# Antibody substitutions at the interface with Veg protein

Target, Veg protein from Bacillota: MLAATNALLQIRRSLETHVGQQIRLRAHRGRRKTLEKVGVLENTYPSIFVVRIDEPNYNQRLSFSYADVLTETVELTLMQKARESKTKNLA

Starting Fv, numbered sequentially along each chain: VH: QVQLVQSGAEVKKPGSSVKVSCKASGGTFRNSTTSWVRQAPGQGLEYLGYIFSVLSISNYNEKFKGRVTITADKSTSTAYMELSSLRSEDTAVYYCARTDFALDPGVEDEYVWGQGTMVTVSS VL: DVVMTQSPLSLPVTLGQPASISCRSSQSLVADDGNNPLNWFQQRPGQSPRRLIYKASNRASGVPDRFSGSGSGTDFTLKISRVEAEDVGVYYCMQSFGALHTFGQGTKLEIK

Predicted starting complex, target first:
């Protein structure tokens, strides 16, 4: 099933215009676990996109499909000016 | 099926800001893009930008970058457009338009317009 | 930016006669899936716009079959096979190929 819905195409188009920008991602990693990280939208490809997350000792790259965004398996938010809110780490 | 109701007309002074709301009833907010389009008296349609609810990402027409902010409140199915540093040439009817993307690729996406909000900027 | 250029900008038509409106884009609108995300909108006097055509040639729900769209790439046409009094208004093409949309200048259709 290529759910080649206009929603998937719109997700790709929107992300393409933000390559290189910082984003906050929230990804579900197994049952009841949520990963929250700040990273950079490094690149988009026809079926997937890649986020680089800078760790103290190394950079981590995660890839996601556009369907992962549509299903809220991963949620993305553009980083804005400095925020007062504290970011929580996943348990 | 989707209906969009916008906030009422506003009269503003130059240099101030205006925030127009667009509340949707019906449709699926998650899979939607809310666009903002304006029309100066006797003129054509001009696209300001959009917010895509799935991503919570807004994109703006370069002409309006720095002055326009488009946001959405998922819990109330309401999108907002704020235009700052108003000038007399910003006098226009401001429309929201919403695309509800169908999940079935063979089905037509919805595309619906609000009733428009007149914003008048006068000294 | 993708520039959309309409012609004519004013279109007086006799009732019952055909009308044709042209829209040209500054770049190809052929998407990766082969579709052309080119839309036509009608704005009747005092009303909000409504969509007539999507993907260059598909009639939107509830639009009379006297309206048809055609074209691909950079050249698109809206046709009304027999103009009726209710067709008075301004017609806009719009590209949704890019994330940011752009409109043509509009074509004012009037009954002469």
């Amino acid at each position: 099933m290529l759910a080649a819905t206009n929603a998937l195409l719109q997700i790709r188009r929107s992300l393409e215009t933000h390559v290189g920008q910082q984003i906050r991602l929230r990804a579900h990693r197994g049952r009841r676990k949520t990963l929250e990280k700040v990273g950079v939208l490094e690149n988009t490809y026809p079926s997937i996109f890649v986020v680089r997350i800078d760790e103290p000792n190394y950079n981590q790259r995660l890839s996601f499909s556009y369907a992962d965004v549509l299903t809220e398996t991963v949620e993305l938010t553009l980083m804005q000016k400095a925020r007062e809110s504290k970011t929580k780490n996943l348990a | 099926q989707v209906q969009l109701v916008q906030s009422g007309a506003e009269v503003k002074k130059p240099g101030s800001s205006v925030k127009v709301s667009c509340k949707a009833s019906g449709g699926t907010f998650r899979n939607s893009t809310t666009s903002w389009v304006r029309q100066a008296p006797g003129q054509g349609l001009e696209y300001l930008g959009y917010i895509f609810s799935v991503l919570s990402i807004s994109n703006y027409n370069e002409k309006f970058k720095g002055r326009v902010t488009i946001t959405a409140d998922k819990s109330t199915s309401t999108a907002y457009m704020e235009l700052s540093s108003l000038r007399s040439e910003d006098t226009a009817v401001y429309y929201c338009a919403r695309t509800d993307f169908a999940l079935d690729p063979g089905v037509e996406d919805e595309y619906v317009w609000g009733q428009g909000t007149m914003v008048t900027v006068s000294s | 930016d993708v520039v959309m250029t309409q012609s004519p900008l004013s279109l007086p038509v006799t009732l019952g006669q055909p009308a044709s409106i042209s829209c040209r884009s500054s770049q190809s609108l052929v998407a990766d899936d082969g579709n052309n995300p080119l839309n036509w909108f009608q704005q009747r006097p005092g009303q909000s716009p409504r969509r007539l055509i999507y993907k260059a040639s598909n009639r939107a729900s509830g639009v009379p079959d006297r309206f048809s769209g055609s074209g691909s790439g950079t050249d698109f046409t809206l046709k009304i096979s027999r103009v009726e009094a209710e067709d008075v208004g301004v017609y806009y093409c719009m590209q949704s190929f890019g994330a940011l949309h752009t409109f043509g200048q509009g074509t004012k259709l009037e009954i002469k």

All structures and outcomes here are predictions, and none has been tested by experiment.

## H:A102S + H:D109W

The calculation disfavors H:A102S + H:D109W relative to the starting Fv, which remains the template, the best design so far. In its heavy chain (H:), H:D109 hydrogen-bonds to target N6 and H:A102 grazes T5; target residues carry no prefix. The mutant cannot be placed reliably, perhaps because bulky tryptophan is a poor replacement for a small hydrogen-bond acceptor.

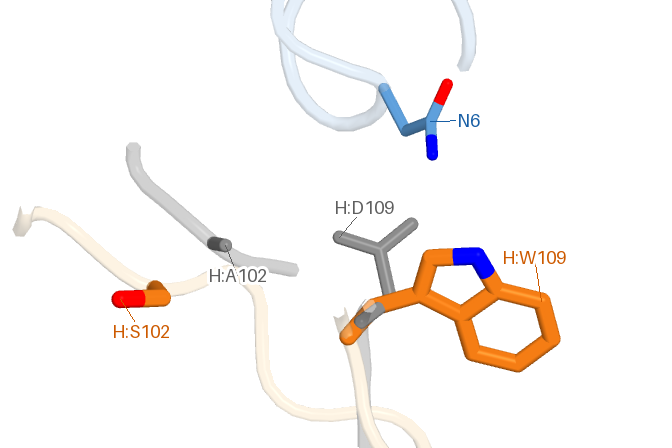
H:D109W and H:A102S near N6, overlaid on the template's pose, with old side chains gray, new ones orange and target residues blue. The close-ups each come from a single predicted structure, whose polar contacts are dashed; the text follows the consensus of the predictions, so the two can differ.

## H:P105Y + H:D109H

H:P105Y + H:D109H is expected to hurt greatly. It replaces a proline that brushes A4 and T5, along with the aspartate bonded to N6. No dependable pose emerges, so a changed loop shape and the missing carboxylate are only possible causes.

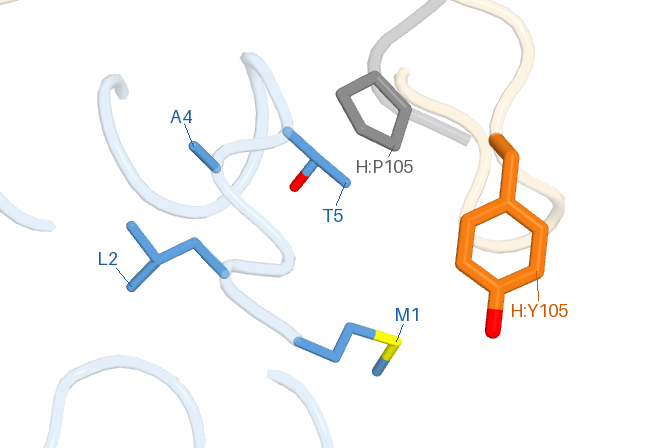
H:P105Y overlaid on the template's pose, with M1, L2, A4 and T5.

## H:Y50T + L:P37Y

H:Y50T + L:P37Y is strongly favored by the calculation and becomes the template. In the light chain (L:), L:P37 has no steady partner, whereas L:Y37 lays its ring against helical N6 and L9. H:T50 gives up the hydrogen bond from H:Y50 to S14.

The pose also shifts: H:P105 settles against A3, L:D33 contacts and hydrogen-bonds to T5, and H:V54 leaves V69. The new aromatic packing plausibly contributes, but the substitutions are not tested separately.

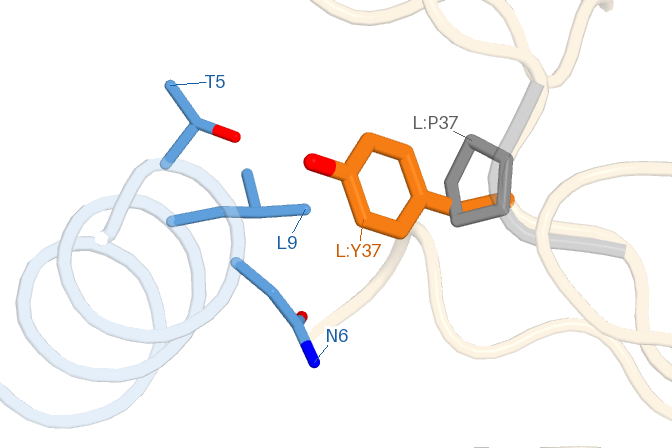
L:P37Y with T5, N6 and L9, the old binder overlaid on the new pose.

## H:R30F + L:F97Q

The mutant H:R30F + L:F97Q is disfavored. H:R30 forms a salt bridge with E72, which uncharged phenylalanine only skims. L:Q97 keeps the backbone hydrogen bond to R13 but lacks the ring's packing there. Elsewhere, L:K55 gains a bond to T5 and H:L55 leaves I11. Losing either the charge pair or the packing could explain the result.

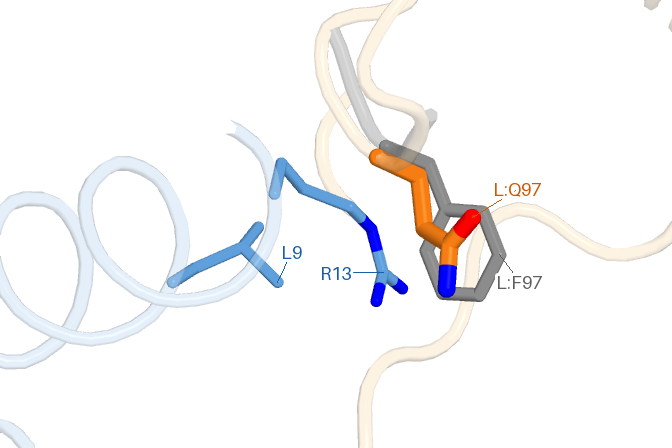
L:F97Q beside target L9 and R13.

## H:A102F + L:D33N

The calculation strongly disfavors H:A102F + L:D33N. H:A102 lightly touches A3 and A4, yet the larger phenylalanine finds no stable contact. L:N33 moves the aspartate's packing and hydrogen bond from T5 to A4, bonding to its backbone. H:N59 gains a bond to S14, but H:L55 parts from L15 and L:H101 from Q10, suggesting a disturbance across both chains.

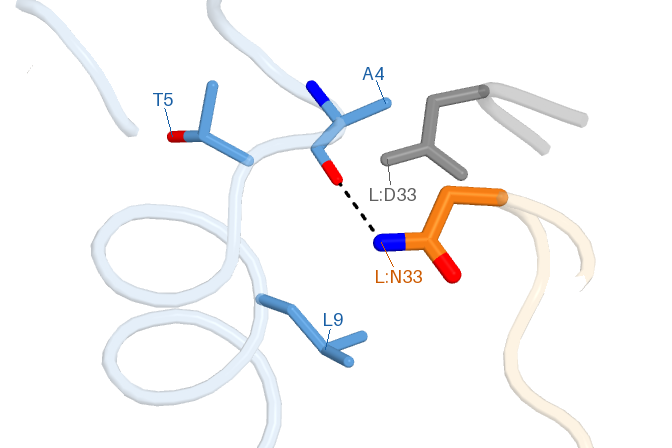
L:D33N with target A4, T5 and L9.

## H:F101D + H:L103P

H:F101D + H:L103P is expected to hurt badly. H:F101 covers N6, A7 and Q10, while H:L103 just reaches A3, A4 and L70. The mutant has no trustworthy pose. Aspartate probably cannot replace the ring's broad surface, and proline may distort the loop.

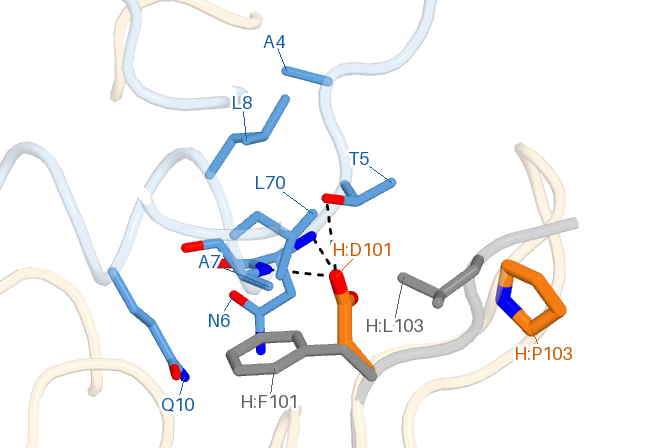
H:F101D and H:L103P with target A4 through L8, Q10 and L70.

## H:F101M + L:A99W

H:F101M + L:A99W is heavily disfavored. The template sets H:F101 against N6, A7 and Q10, and L:A99 against R13; the mutant's placement is uncertain. Flexible methionine may fit the helix less well than a flat ring, or tryptophan may crowd R13.

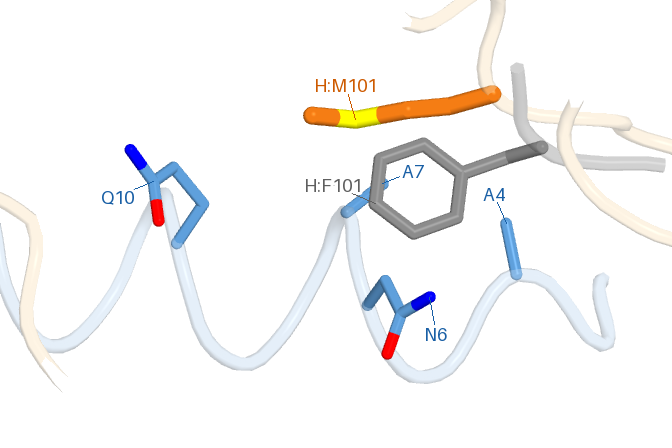
H:F101M with target A4, N6, A7 and Q10.

## L:Y37L + L:F97Q

Together, L:Y37L + L:F97Q are expected to hurt. Leucine loses the tyrosine's contacts with N6 and L9, possibly for lack of reach. L:Q97 retains the backbone bond to R13 and exchanges packing for further hydrogen bonding there. Bonds from L:D33 to T5, and from L:S96 and L:H101 to Q10, also disappear.

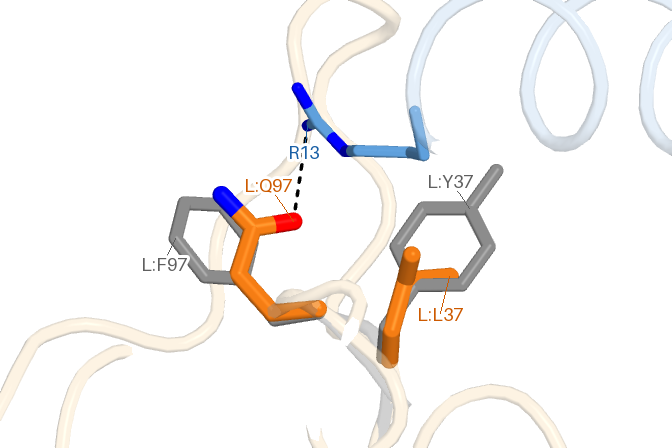
L:F97Q and L:Y37L with R13, the old binder overlaid on the new pose.

## L:F97Y + L:A99V

L:F97Y + L:A99V is sharply disfavored by the calculation. Tyrosine preserves the backbone bond and packing at R13, but L:V99 only grazes R13 and T17, where alanine rests against R13. H:R30 loses its salt bridge to E72, and L:D33 its bond to T5. Valine's branching or the added hydroxyl may nudge the partners out of alignment.

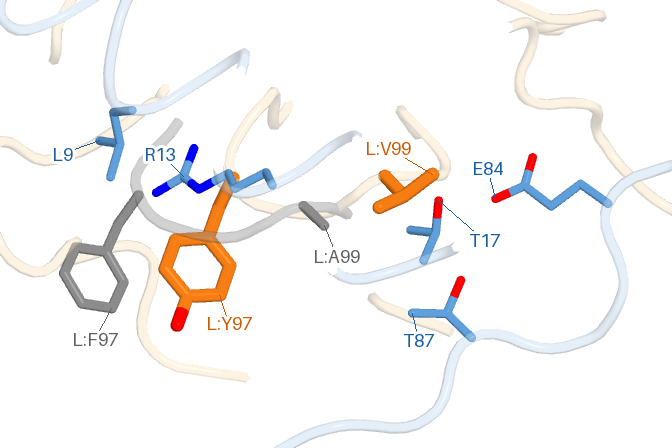
L:F97Y and L:A99V with target L9, R13, T17, E84 and T87.

## H:I57L + H:P105A

The calculation disfavors H:I57L + H:P105A. Leucine, like isoleucine, lies against target H18 and L78, whereas alanine reduces proline's packing on A3 to a light touch on L2 and A3. That loss or a looser loop may matter, though leucine's different shape cannot be excluded.

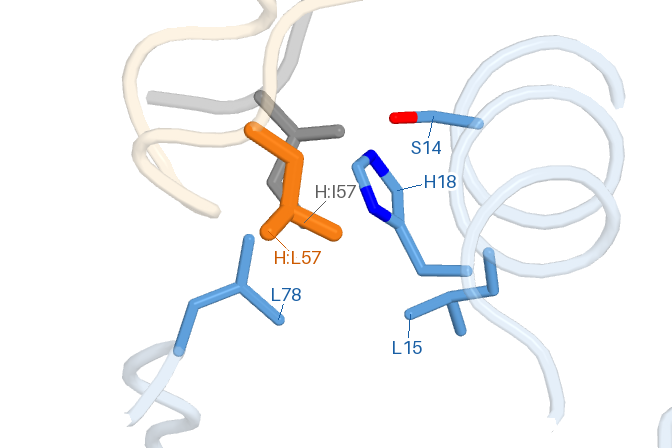
H:I57L among target S14, L15, H18 and L78.

## L:D33E

L:D33E is expected to make little difference, and the template stands. Glutamate stays against T5 without aspartate's hydrogen bond, suggesting that this bond is dispensable when charge and packing remain.

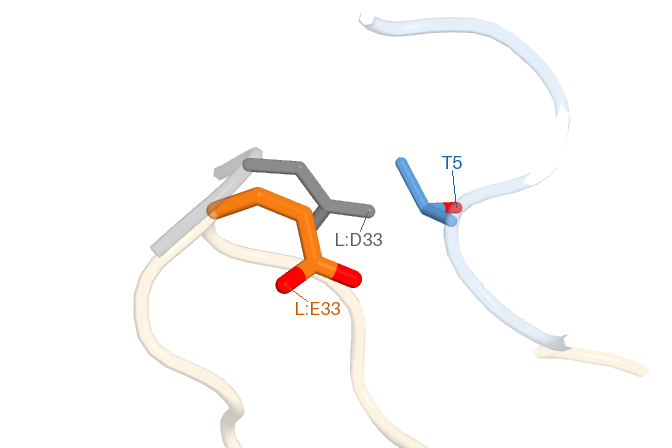
L:D33E beside target T5.

## H:F52L

H:F52L is expected to help and is carried forward. Phenylalanine contacts Q10 and I11, while leucine keeps only I11. Around it, H:V54 gains packing with I11 and V69, H:N59 bonds to S14, and H:L55 releases I11. The smaller hydrophobic side chain seems to let its neighbors seat better against the target.

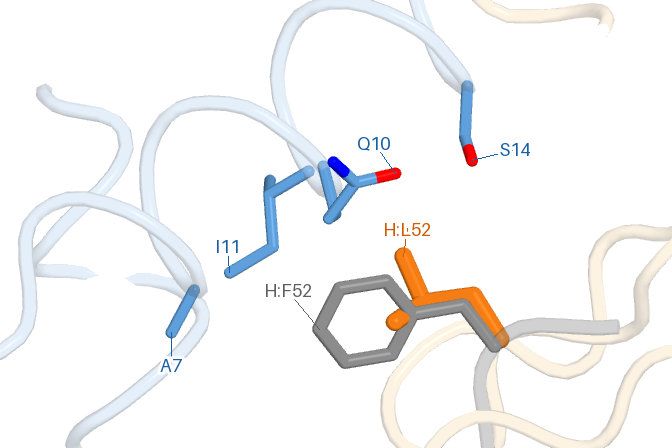
H:F52L with target A7, Q10, I11 and S14.

## H:V54Y + L:F97W

Against this template, H:V54Y + L:F97W is disfavored. H:V54 spans I11 and V69, whereas tyrosine lies against V69 and L70. L:W97 retains the backbone bond and packing at R13. Leaving I11 may be costly, or either enlarged side chain may fit less comfortably.

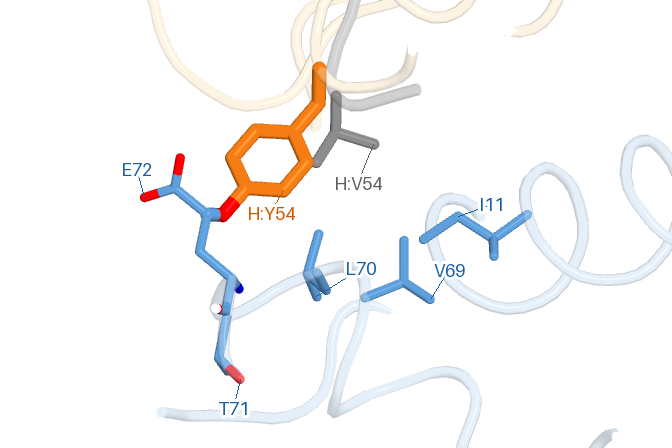
H:V54Y with target I11 and V69 through E72.

## H:L55A + L:A99G

H:L55A + L:A99G is expected to hurt severely. H:L55 sits against a hydrophobic patch of L15, V69 and L76, but alanine merely brushes V69, L76 and T77. Glycine likewise loses most of L:A99's contact with R13. New contacts from H:V54 to L70, H:I57 to L15 and the H:S58 backbone to H18 apparently cannot repay the lost nonpolar surface.

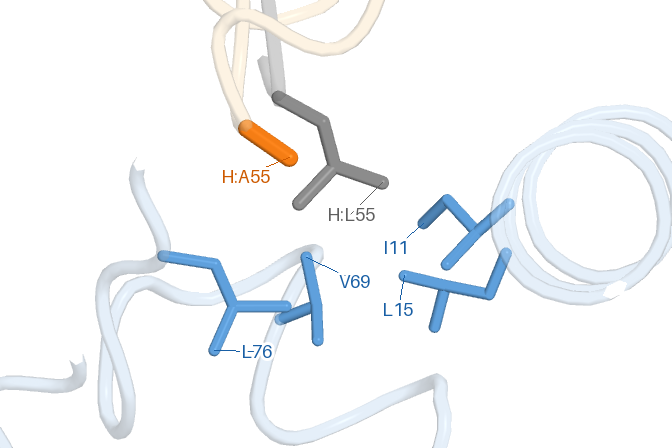
H:L55A with target I11, L15, V69 and L76.

## H:D109N

The calculation strongly disfavors H:D109N. Despite its similar size, asparagine loses the hydrogen bond to N6 and finds no lasting alternative. H:F101 also leaves Q10, and L:A31 leaves L9. The charged carboxylate, a stronger acceptor than the amide, appears to steady the surrounding interface.

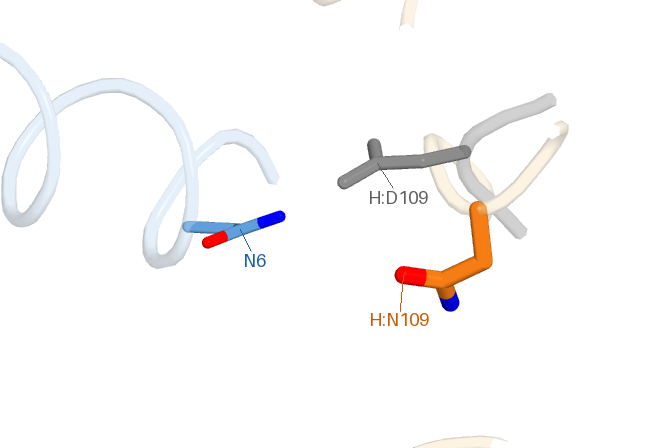
H:D109N beside target N6.

## H:T50Y + H:V54I

H:T50Y + H:V54I is favored by the calculation and becomes the template. Unlike threonine, the restored tyrosine reaches S14 with a hydrogen bond. Isoleucine keeps valine's contact with I11 but not V69. H:N59 trades its bond to S14 for packing against T17, while L:S96 and L:H101 lose their bonds to Q10. Tyrosine's reach or isoleucine's added bulk may outweigh these losses.

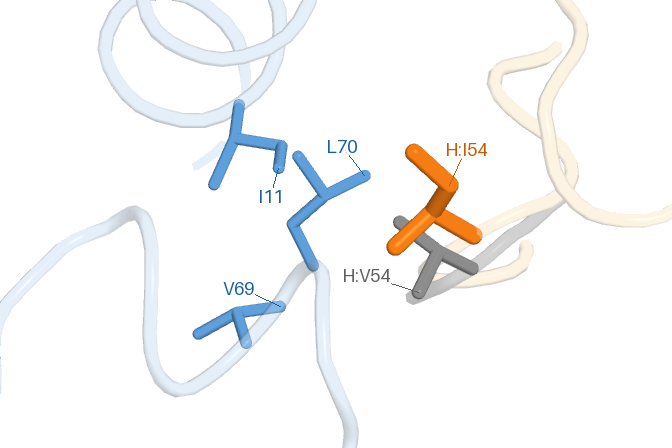
H:V54I with target I11, V69 and L70.

## H:R30S + H:L55N

H:R30S + H:L55N is expected to hurt. Short, neutral serine loses arginine's salt bridge to E72 and its bonds to the V69 and L70 backbone. H:N55 abandons leucine's patch of L15, V69 and L76 to bond with S14. H:I54 gains V69 and L70, and H:N59 bonds to the S14 backbone, but H:Y50 loses S14 and L:K55 loses T5. The new contacts seem a poor exchange for charge pairing and hydrophobic burial.

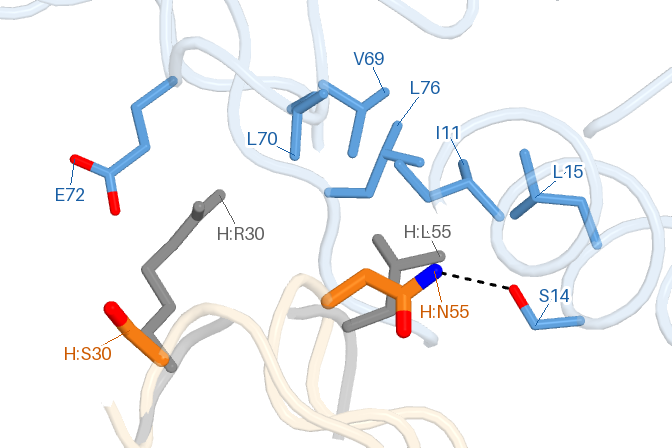
H:L55N and H:R30S with target I11, S14, L15, V69, L70, E72 and L76.

## What Veg protein wants from a binder

The best design overall is: VH: QVQLVQSGAEVKKPGSSVKVSCKASGGTFRNSTTSWVRQAPGQGLEYLGYILSILSISNYNEKFKGRVTITADKSTSTAYMELSSLRSEDTAVYYCARTDFALDPGVEDEYVWGQGTMVTVSS VL: DVVMTQSPLSLPVTLGQPASISCRSSQSLVADDGNNYLNWFQQRPGQSPRRLIYKASNRASGVPDRFSGSGSGTDFTLKISRVEAEDVGVYYCMQSFGALHTFGQGTKLEIK

It differs from the start by H:F52L + H:V54I + L:P37Y. The calculation strongly favors it over the start and models its interface with confidence.

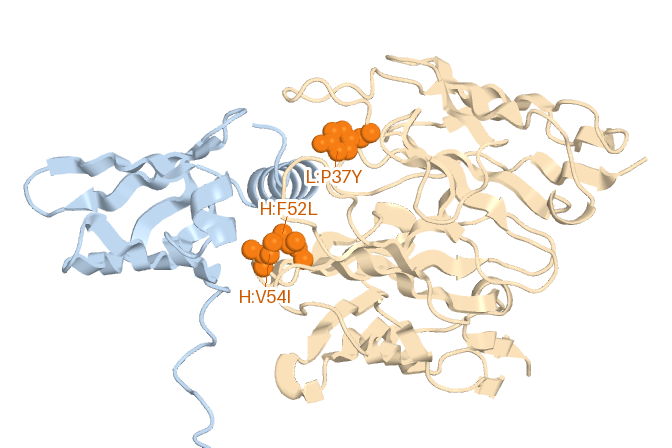
The final complex, with the target pale blue, the binder pale orange and side chains that differ from the start as orange spheres.

Along the target's N-terminal helix, the predictions favor aromatic rings at L:Y37, against N6 and L9, and H:F101, against N6, A7 and Q10. R13 is met by the ring and backbone of L:F97 and by small L:A99. Aliphatic side chains suit the hydrophobic face: H:L52 and H:I54 at I11, H:L55 at L15, V69 and L76, and H:I57 at L78.

Among polar contacts, the carboxylate of H:D109 at N6 has the clearest support. The favored design also pairs H:R30 with E72 and L:D32 with R12, and hydrogen-bonds H:Y50 to S14 and H:N59 to T17. Either acidic residue serves at L:33.

The predictions argue against neutralizing H:D109. Less directly, since the evidence comes from paired substitutions, they discourage removing the rings at H:101, L:37 or L:97, shrinking H:L55 or making it polar, replacing H:R30 or H:P105, and changing the size of L:A99.